Client: A tyrosine on my target lies where the framework and CDR2 of my starting nanobody meet. The target is an HPt domain-containing protein from Thermodesulfobacteriota.

Target sequence: MTDLSLSDRVEIHVRDFYQLPVEKVAVMLPTFLAVLKNHLNDLETALDGGDLIGIGRVGHTLKGALLNLGLAEIAEIAASIEREGKLGGENFDFTEAVSRLKVELQEIL

Starting nanobody: QVQLVESGGALVQPGGSLRLSCAASGFDISGLGVRWYRQAPGKEREWVAGMAYVFNFTSYEDSVKGRFTISRDDARNTVYLQMNSLKPEDTAVYYCNVLDTRDYWGQGTQVTVSS

Computed backbone of the complex, before any changes:
């Protein structure tokens, strides 16, 4: 389990979740990763702007994207961002959470 | 209190249409991966359709492609399966599945296609 690259995990999940041929997944994956990167950029923009409602909303979208790619443990970080953005974020370090997302995703983005 | 409830199943003649609904409560369905499954009597549950809206992506099992359309209404927190040109082999209990931090399943809605 821990021997698979992040990219391999994503390919396997997408193949199985959407019942796709392996070759079709390989063609589609760069587009999915580009969408994921755009959402991460949106999250950084919302953080820089101090927009807690926006941070929470983008957090929800990023959680969904990560789950669709089979990255459940990474999606937990985005889930925390969603929850805390919607609740006002008292005692939550959004900068640290976004940094963790960037580190976790750097090898595929 | 997380719940998925399917509705819209009915008895319909071959060639007819139905729209199934999957209403989510206790969580926000928008942006999440959604799948429809079906199970005919005495058979294993089989995948029918899937949607990853965040990636602008849908996929369908070959026998329903062109006849079934998965869609969603985020304002109503609901996913739909439009089923056209229904055939007797489409007879099954239809289940909605949503992937949040864990899988959620509804209890199903019965579709019967018969003369």
């Amino acid at each position: 389990m821990t021997d698979l690259s992040l990219s391999d995990r994503v390919e396997i999940h997408v193949r199985d979740f959407y019942q796709l041929p392996v070759e079709k997944v390989a063609v589609m994956l760069p587009t999915f990763l580009a969408v994921l990167k755009n959402h991460l950029n949106d999250l950084e923009t919302a953080l820089d702007g101090g927009d807690l409602i926006g941070i929470g909303r983008v957090g929800h979208t990023l959680k969904g994207a990560l789950l669709n790619l089979g990255l459940a443990e990474i999606a937990e970080i985005a889930a925390s961002i969603e929850r805390e953005g919607k609740l006002g974020g008292e005692n939550f370090d959004f900068t640290e959470a976004v940094s963790r997302l960037k580190v976790e995703l750097q090898e595929i983005l | 209190q997380v719940q998925l409830v399917e509705s819209g199943g009915a008895l319909v003649q071959p060639g007819g249409s139905l729209r199934l609904s999957c209403a989510a409560s206790g969580f926000d369905i928008s942006g999440l991966g959604v799948r429809w499954y079906r199970q005919a009597p005495g058979k294993e549950r089989e995948w029918v359709a899937g949607m990853a809206y965040v990636f602008n992506f849908t996929s369908y099992e070959d026998s329903v492609k062109g006849r079934f359309t998965i869609s969603r209404d985020d304002a109503r927190n609901t996913v739909y399966l439009q089923m056209n040109s229904l055939k007797p082999e489409d007879t099954a209990v239809y289940y909605c599945n949503v992937l949040d931090t864990r899988d959620y399943w509804g209890q199903g809605t019965q579709v019967t296609v018969s003369s």

Consultant: That is target Tyr18, numbering each chain sequentially rather than by an antibody scheme. Nearby, binder Phe55 and Phe57 cover a largely hydrophobic patch. CDR1 reaches target His60 and Asn68, while CDR3 meets target Phe17, Lys63 and Leu67. Every structure and binding effect here is computed, not measured.

Client: What does the first trial, p.Ser30Tyr/p.Thr101Phe, do?

Consultant: It is predicted to stabilize the complex, and both mutations carry forward. In CDR3, Thr101 only grazes the target, whereas Phe101 lies against target Lys63, Leu67, Ala72, Ala75, Glu76 and Ala79. In CDR1, Tyr30 trades serine's side-chain hydrogen bond to target His60 for packing and keeps the backbone bond. Covering more helix surface probably helps, though neither mutation is tested alone.

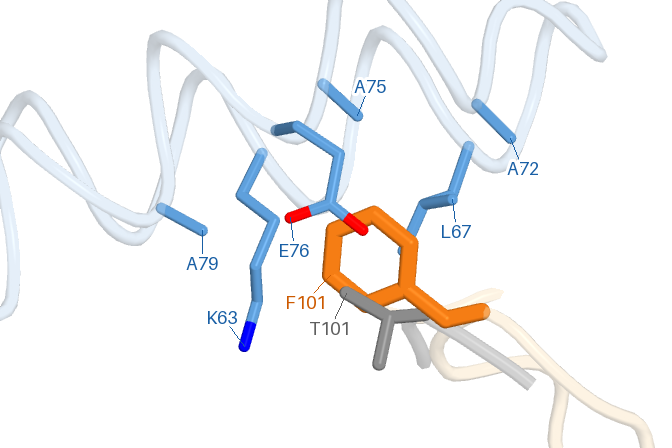
Binder p.Thr101Phe, with the old side chain gray, the new one orange, and target residues including Lys63, Leu67 and Ala79 blue. Here and below, any dashes link polar atoms that lie close in one sampled model; some don't hold up in repeat predictions, and the text doesn't count them.

Client: And p.Gly31Arg, in CDR1?

Consultant: It underperforms the best design so far in silico. Arginine packs against target His60 and Thr61 and hydrogen-bonds to the latter, but glycine's backbone bond to target Asn68 disappears. That bond may be worth more than the new contacts.

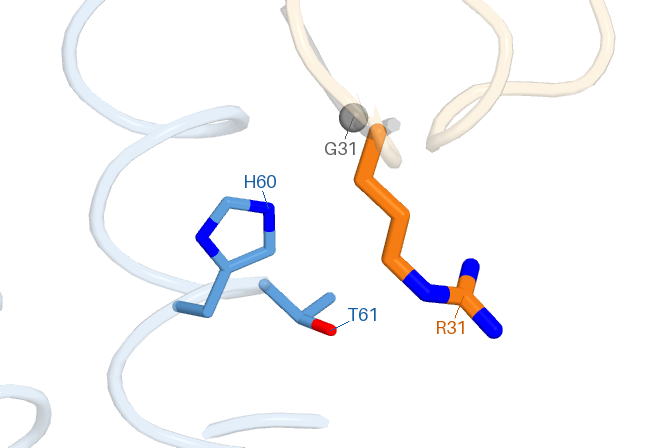
Binder p.Gly31Arg beside target His60 and Thr61.

Client: How does p.Ala52Met/p.Asp100Glu fare?

Consultant: The predicted effect is negative. In CDR2, Met52 extends alanine's contact with target Tyr18 to Phe32 and Asn68. In CDR3, Glu100 rests on target Leu67 and gives up aspartate's salt bridge to target Lys63, while binder Phe101 loses target Ala72. Keeping a charge need not keep its pairing, although either mutation could be responsible.

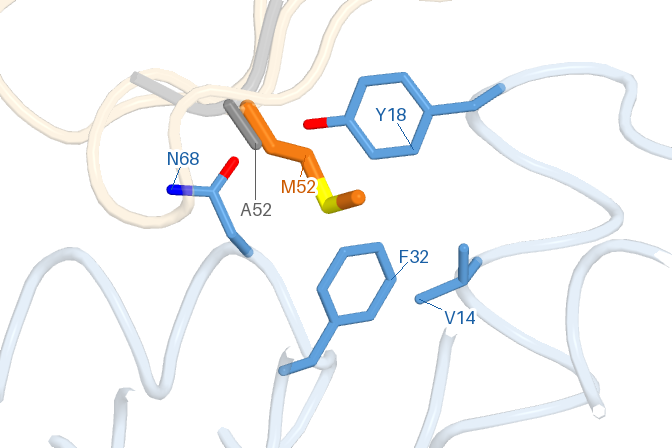
Binder p.Ala52Met with target Val14, Tyr18, Phe32 and Asn68.

Client: What about p.Ala52Ser/p.Leu99Tyr?

Consultant: This pair is computed to be favorable and joins the best design so far. Ser52 stays against target Tyr18, and its small hydroxyl adds a hydrogen bond to target Asn68. In CDR3, Leu99 by now packs only against target Phe17, whereas the larger Tyr99 spans Phe17 and Leu67. Binder Ser59 also gains target Leu20. The benefit could come from either mutation or both.

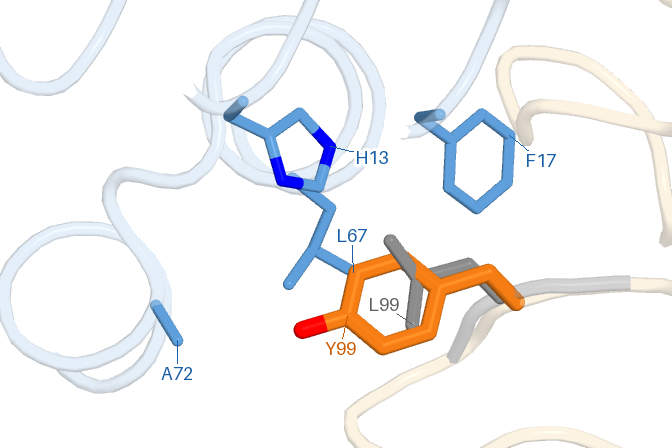
Binder p.Leu99Tyr with target His13, Phe17, Leu67 and Ala72.

Client: What happens with p.Ser52Asn?

Consultant: It is predicted to destabilize the complex. Asparagine retains serine's contacts with target Tyr18 and Asn68 and adds packing on Asn68, which also gains a backbone bond from binder Gly33. However, binder Ser59 loses target Leu20. The contacts do not clearly explain the result, but the larger amide may fit less comfortably.

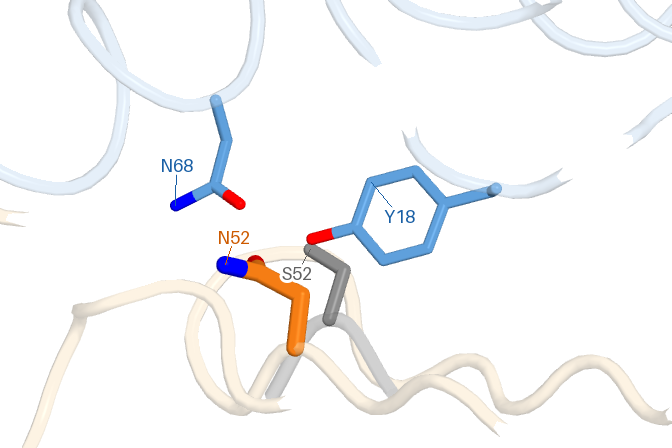
Binder p.Ser52Asn beside target Tyr18 and Asn68.

Client: And the combination p.Asp28Glu/p.Ser52Asn?

Consultant: It also underperforms in silico, so Asp28 and Ser52 stay. In CDR1, Glu28 swaps packing on target His60 for a backbone bond and forms a salt bridge with target Lys86, but approaches the like-charged target Glu82. Asn52 hydrogen-bonds to both target Tyr18 and Asn68. Repulsion may offset the new bridge, and asparagine is already unfavorable alone.

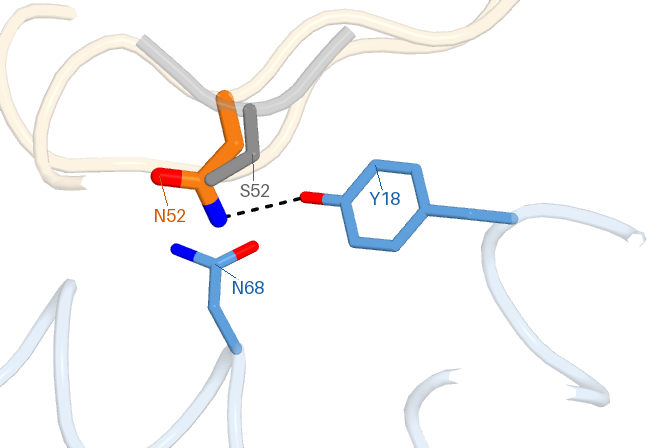
The p.Ser52Asn mutation of this pair, with target Tyr18 and Asn68.

Client: What does p.Gly33Pro do in CDR1?

Consultant: Its predicted effect is positive, and it carries forward. Glycine only skims target Phe17, Tyr18 and Asn68, while the proline ring sits against target Phe17, Leu67 and Asn68. As a lone mutation, it earns the credit. It plausibly fills a small gap and may also restrain the backbone.

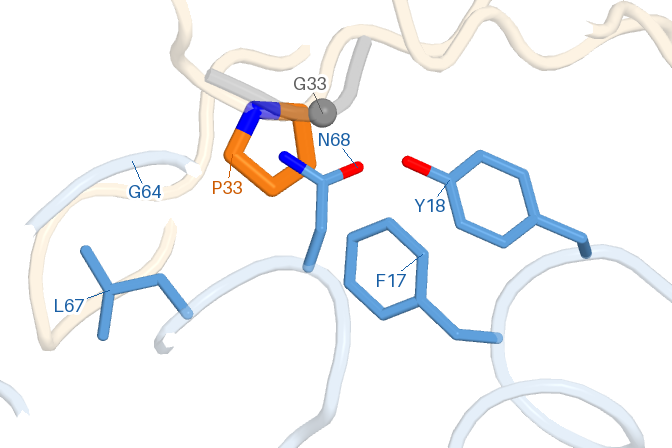
Binder p.Gly33Pro among target Phe17, Tyr18, Gly64, Leu67 and Asn68.

Client: How about p.Asp28Glu/p.Gly50Arg?

Consultant: That is computed to be strongly unfavorable. Glu28 again sits near both target Lys86 and Glu82. In CDR2, Gly50 hardly reaches target Tyr18, whereas arginine presses on target Phe17 and bonds to its backbone. Binder Trp47 and Ser59 both lose contact with Tyr18, and Ser59 loses target Leu20 too, suggesting that the added bulk displaces its neighbors.

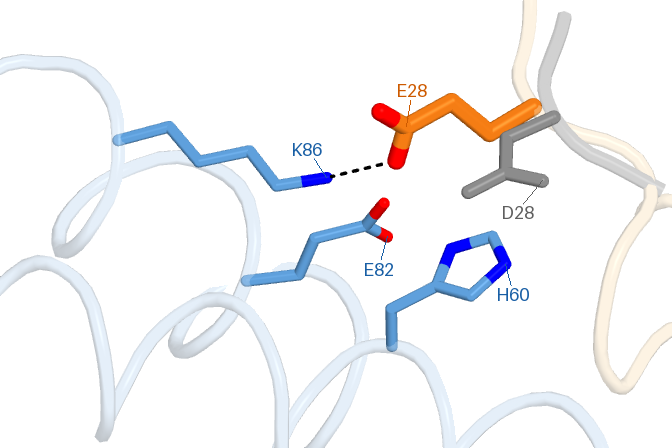
Binder p.Asp28Glu with target His60, Glu82 and Lys86.

Client: What comes of p.Leu32Ala/p.Phe57Leu?

Consultant: The pair is predicted to destabilize the complex. Binder position 32, in CDR1, has little target contact with either side chain. In CDR2, Leu57 keeps target Tyr18, Leu20 and Met28 but misses target Phe32. Losing that aromatic contact may matter, as may losing leucine's support within the nanobody.

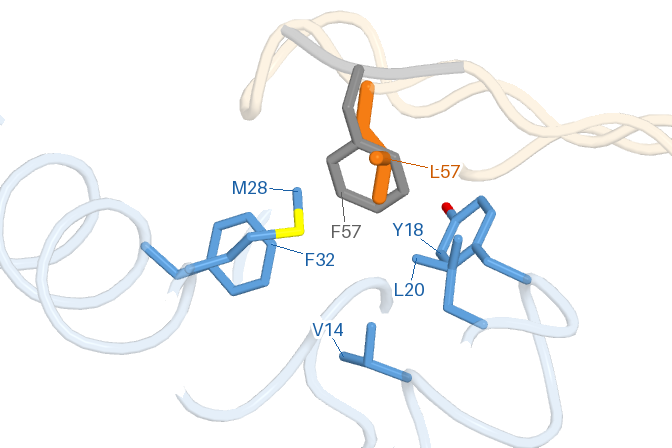
Binder p.Phe57Leu with target Tyr18, Leu20, Met28 and Phe32.

Client: And p.Pro33Gly/p.Phe101Gly?

Consultant: The predicted effect is negative. Proline's packing around target Phe17 and Asn68 dwindles to glancing contact, as does phenylalanine's broad coverage around target Leu67 and Ala72. Glycine has no side chain to fill either space, which probably explains the decline.

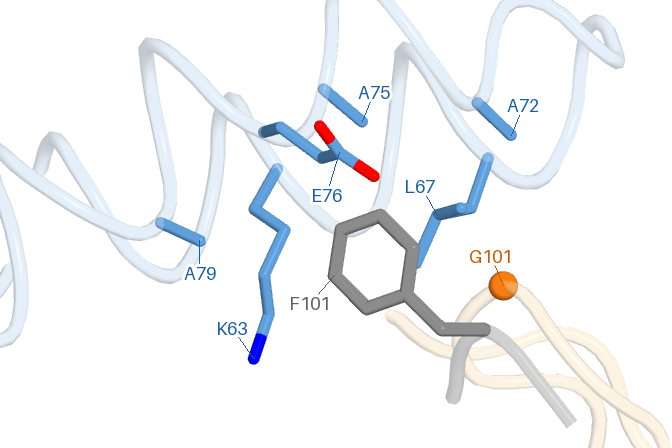
Binder p.Phe101Gly with target residues including Lys63, Leu67, Ala72 and Ala79.

Client: Where does p.Ser59Thr/p.Tyr99Gly land?

Consultant: It underperforms by a wide margin in silico. In CDR2, Thr59 preserves serine's bond to the target Tyr18 backbone and its packing on target Leu20. Gly99 loses target Phe17 and scarcely reaches Leu67. Binder Asp100 and Phe101 also let go of target Lys63, and binder Phe57 of target Leu20. I infer that Tyr99 helps position CDR3, though this trial does not isolate it.

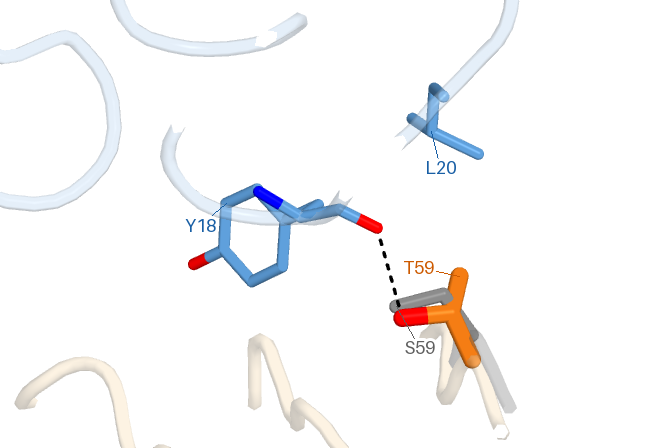
Binder p.Ser59Thr beside target Tyr18 and Leu20.

Client: What about p.Gly50Glu/p.Phe55Met, both in CDR2?

Consultant: They are predicted to destabilize the complex greatly. Met55 touches the same target residues as phenylalanine, though without a flat ring. Glu50 adds packing on target Phe17 and Tyr18, while binder Trp47, Ser59 and Tyr99 lose packing on target Tyr18, Leu20 and Phe17, respectively. As with arginine, a side chain at position 50 seems to crowd its neighbors, but neither is tested alone.

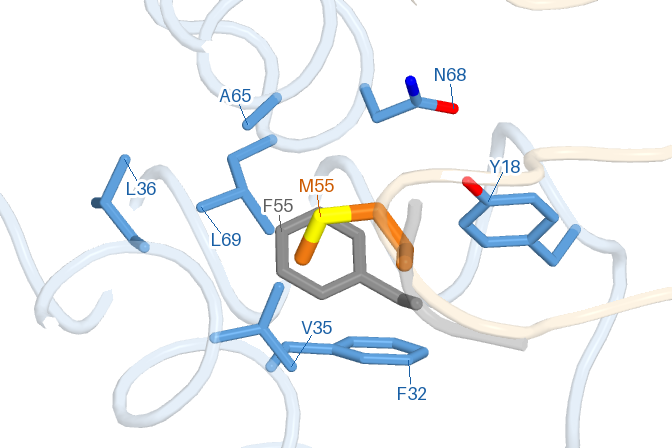
Binder p.Phe55Met with target residues including Phe32, Val35, Ala65 and Leu69.

Client: How does p.Pro33Arg do?

Consultant: It is computed to be highly unfavorable. Arginine keeps target Phe17 but loses proline's contacts with Leu67 and Asn68. Binder Arg35 gains a bond to the Phe17 backbone, yet binder Trp47, Ser59 and Tyr99 all shed packing. This space appears too tight for a long, charged side chain.

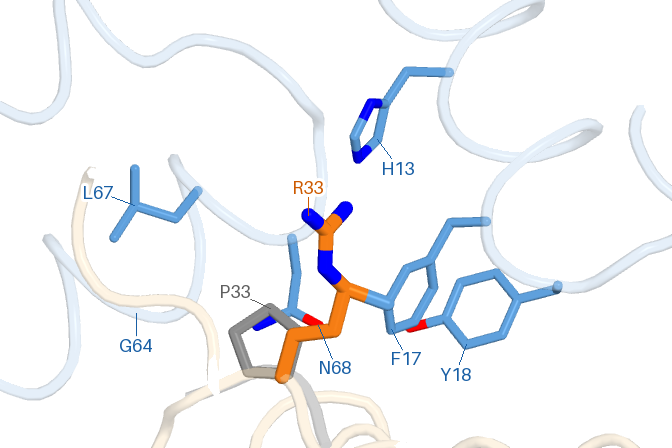
Binder p.Pro33Arg with target residues including Phe17, Tyr18, Leu67 and Asn68.

Client: And p.Asp28Asn/p.Phe55Arg?

Consultant: Here the predicted effect is negative. Asn28 keeps aspartate's contacts with target His60. Phe55 nestles among target Phe32, Val35, Ala65, Asn68 and Leu69, but Arg55 finds no lasting partner. Binder Tyr53 moves onto target Phe32 and Val35, and binder Ser52 loses its bond to Asn68. A charge probably suits this greasy patch poorly.

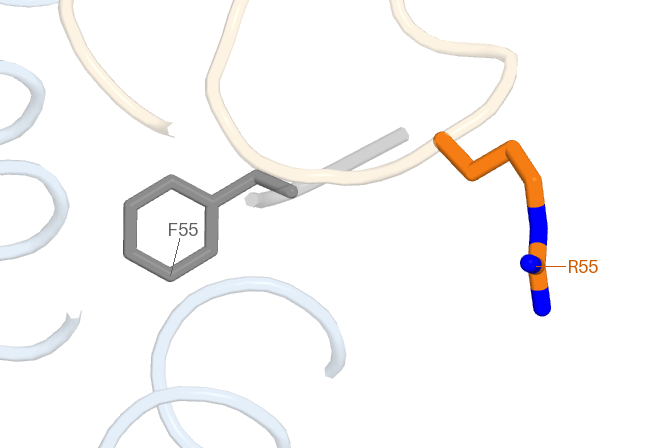
Binder p.Phe55Arg, with the old binder laid onto the new pose and no target residue close enough to draw.

Client: What is the result for p.Tyr30Val/p.Phe101Tyr?

Consultant: It underperforms in silico. Val30 keeps the backbone bond to target His60 but loses the ring's packing on His60 and Thr61. Tyr101 hydrogen-bonds to the backbone of target Ala75 and Glu76 while losing target Lys63 and Ala79. The new bonds apparently do not repay the packing lost across the two sites.

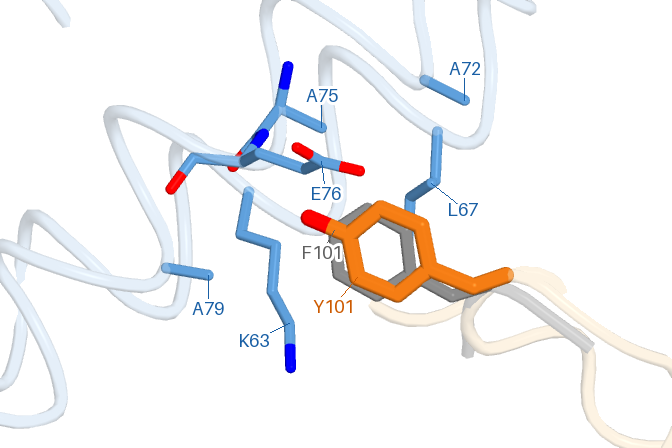
Binder p.Phe101Tyr with target residues including Lys63, Ala75, Glu76 and Ala79.

Client: What does p.Gly31His change?

Consultant: The predicted effect is about neutral, and Gly31 stays. Histidine adds packing on target Thr61 and, unlike arginine, preserves the backbone bond to target Asn68. That supports the idea that this bond matters more than side-chain contact here.

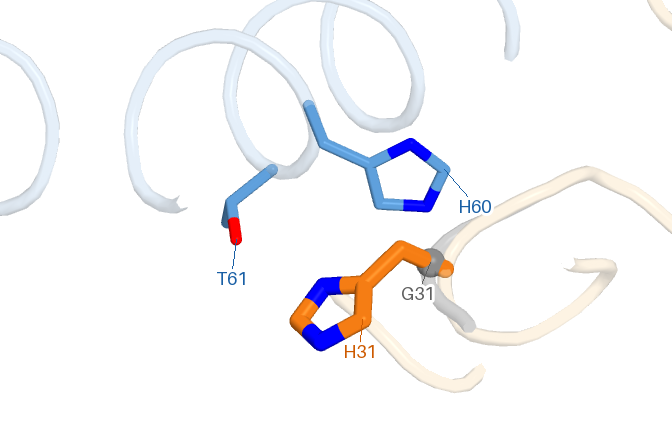
Binder p.Gly31His beside target His60 and Thr61.

Client: How about p.Pro33Ser/p.Ser59Asn?

Consultant: The pair is computed to be unfavorable. Ser33 keeps target Phe17 and hydrogen-bonds to target Tyr18 and Asn68, but forfeits proline's packing on Leu67 and Asn68. Asn59 retains serine's contacts and adds a bond to the target Gln19 backbone. Polar groups must shed water to form such bonds, so the net return may be small.

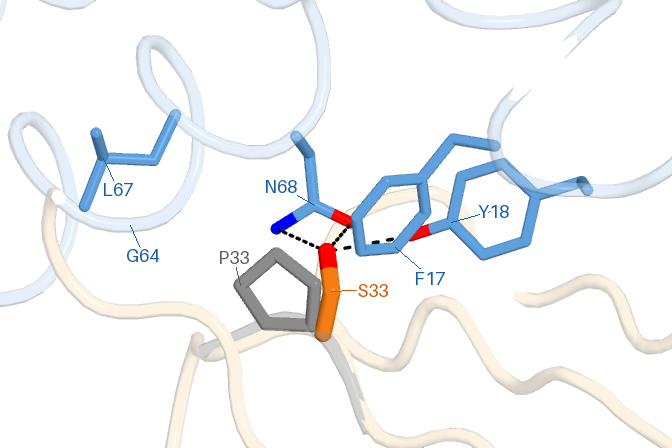
Binder p.Pro33Ser among target Phe17, Tyr18, Gly64, Leu67 and Asn68.

Client: And p.Phe57Ile/p.Tyr99Lys?

Consultant: The predicted effect is strongly negative. Ile57 holds target Tyr18, Met28 and Phe32 but loses Leu20. Lys99 keeps target Phe17, loses Leu67 and brings a charge to a nonpolar surface. Both sites seem to prefer broad rings, though their shares of the loss cannot be separated.

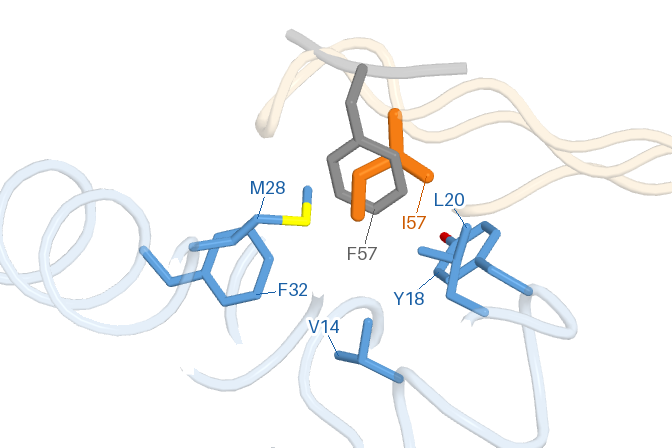
Binder p.Phe57Ile with target Tyr18, Leu20, Met28 and Phe32.

Client: Which design is best overall?

Consultant: The one carrying p.Ser30Tyr/p.Gly33Pro/p.Ala52Ser/p.Leu99Tyr/p.Thr101Phe. It far outperforms the start in silico, and its interface is predicted with confidence.

Final sequence: QVQLVESGGALVQPGGSLRLSCAASGFDIYGLPVRWYRQAPGKEREWVAGMSYVFNFTSYEDSVKGRFTISRDDARNTVYLQMNSLKPEDTAVYYCNVYDFRDYWGQGTQVTVSS

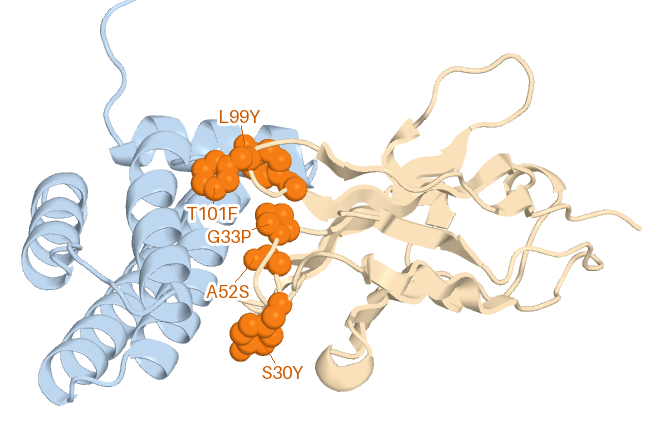
The final complex, with the target pale blue, the binder pale orange and the side chains that differ from the start as orange spheres.

Client: So what does this target want from a binder?

Consultant: The predictions favor aromatic rings on its nonpolar surfaces: binder Phe55 by target Val35 and Leu69, Phe57 by target Leu20 and Phe32, Tyr99 across target Phe17 and Leu67, and Phe101 between target Lys63 and Ala79. Binder Tyr30 adds a ring against target His60. Near target Asn68 they favor compact binder residues, with proline at 33, the one gain shown in isolation, and serine at 52.

They also favor keeping the backbone bond from binder position 31 to target Asn68, the bond from binder Ser59 to the target Tyr18 backbone, and the salt bridge from binder Asp100 to target Lys63. They argue against long, charged side chains at binder positions 33, 50, 55 and 99, and against trading close packing for extra hydrogen bonds, though much of that evidence comes from paired mutations.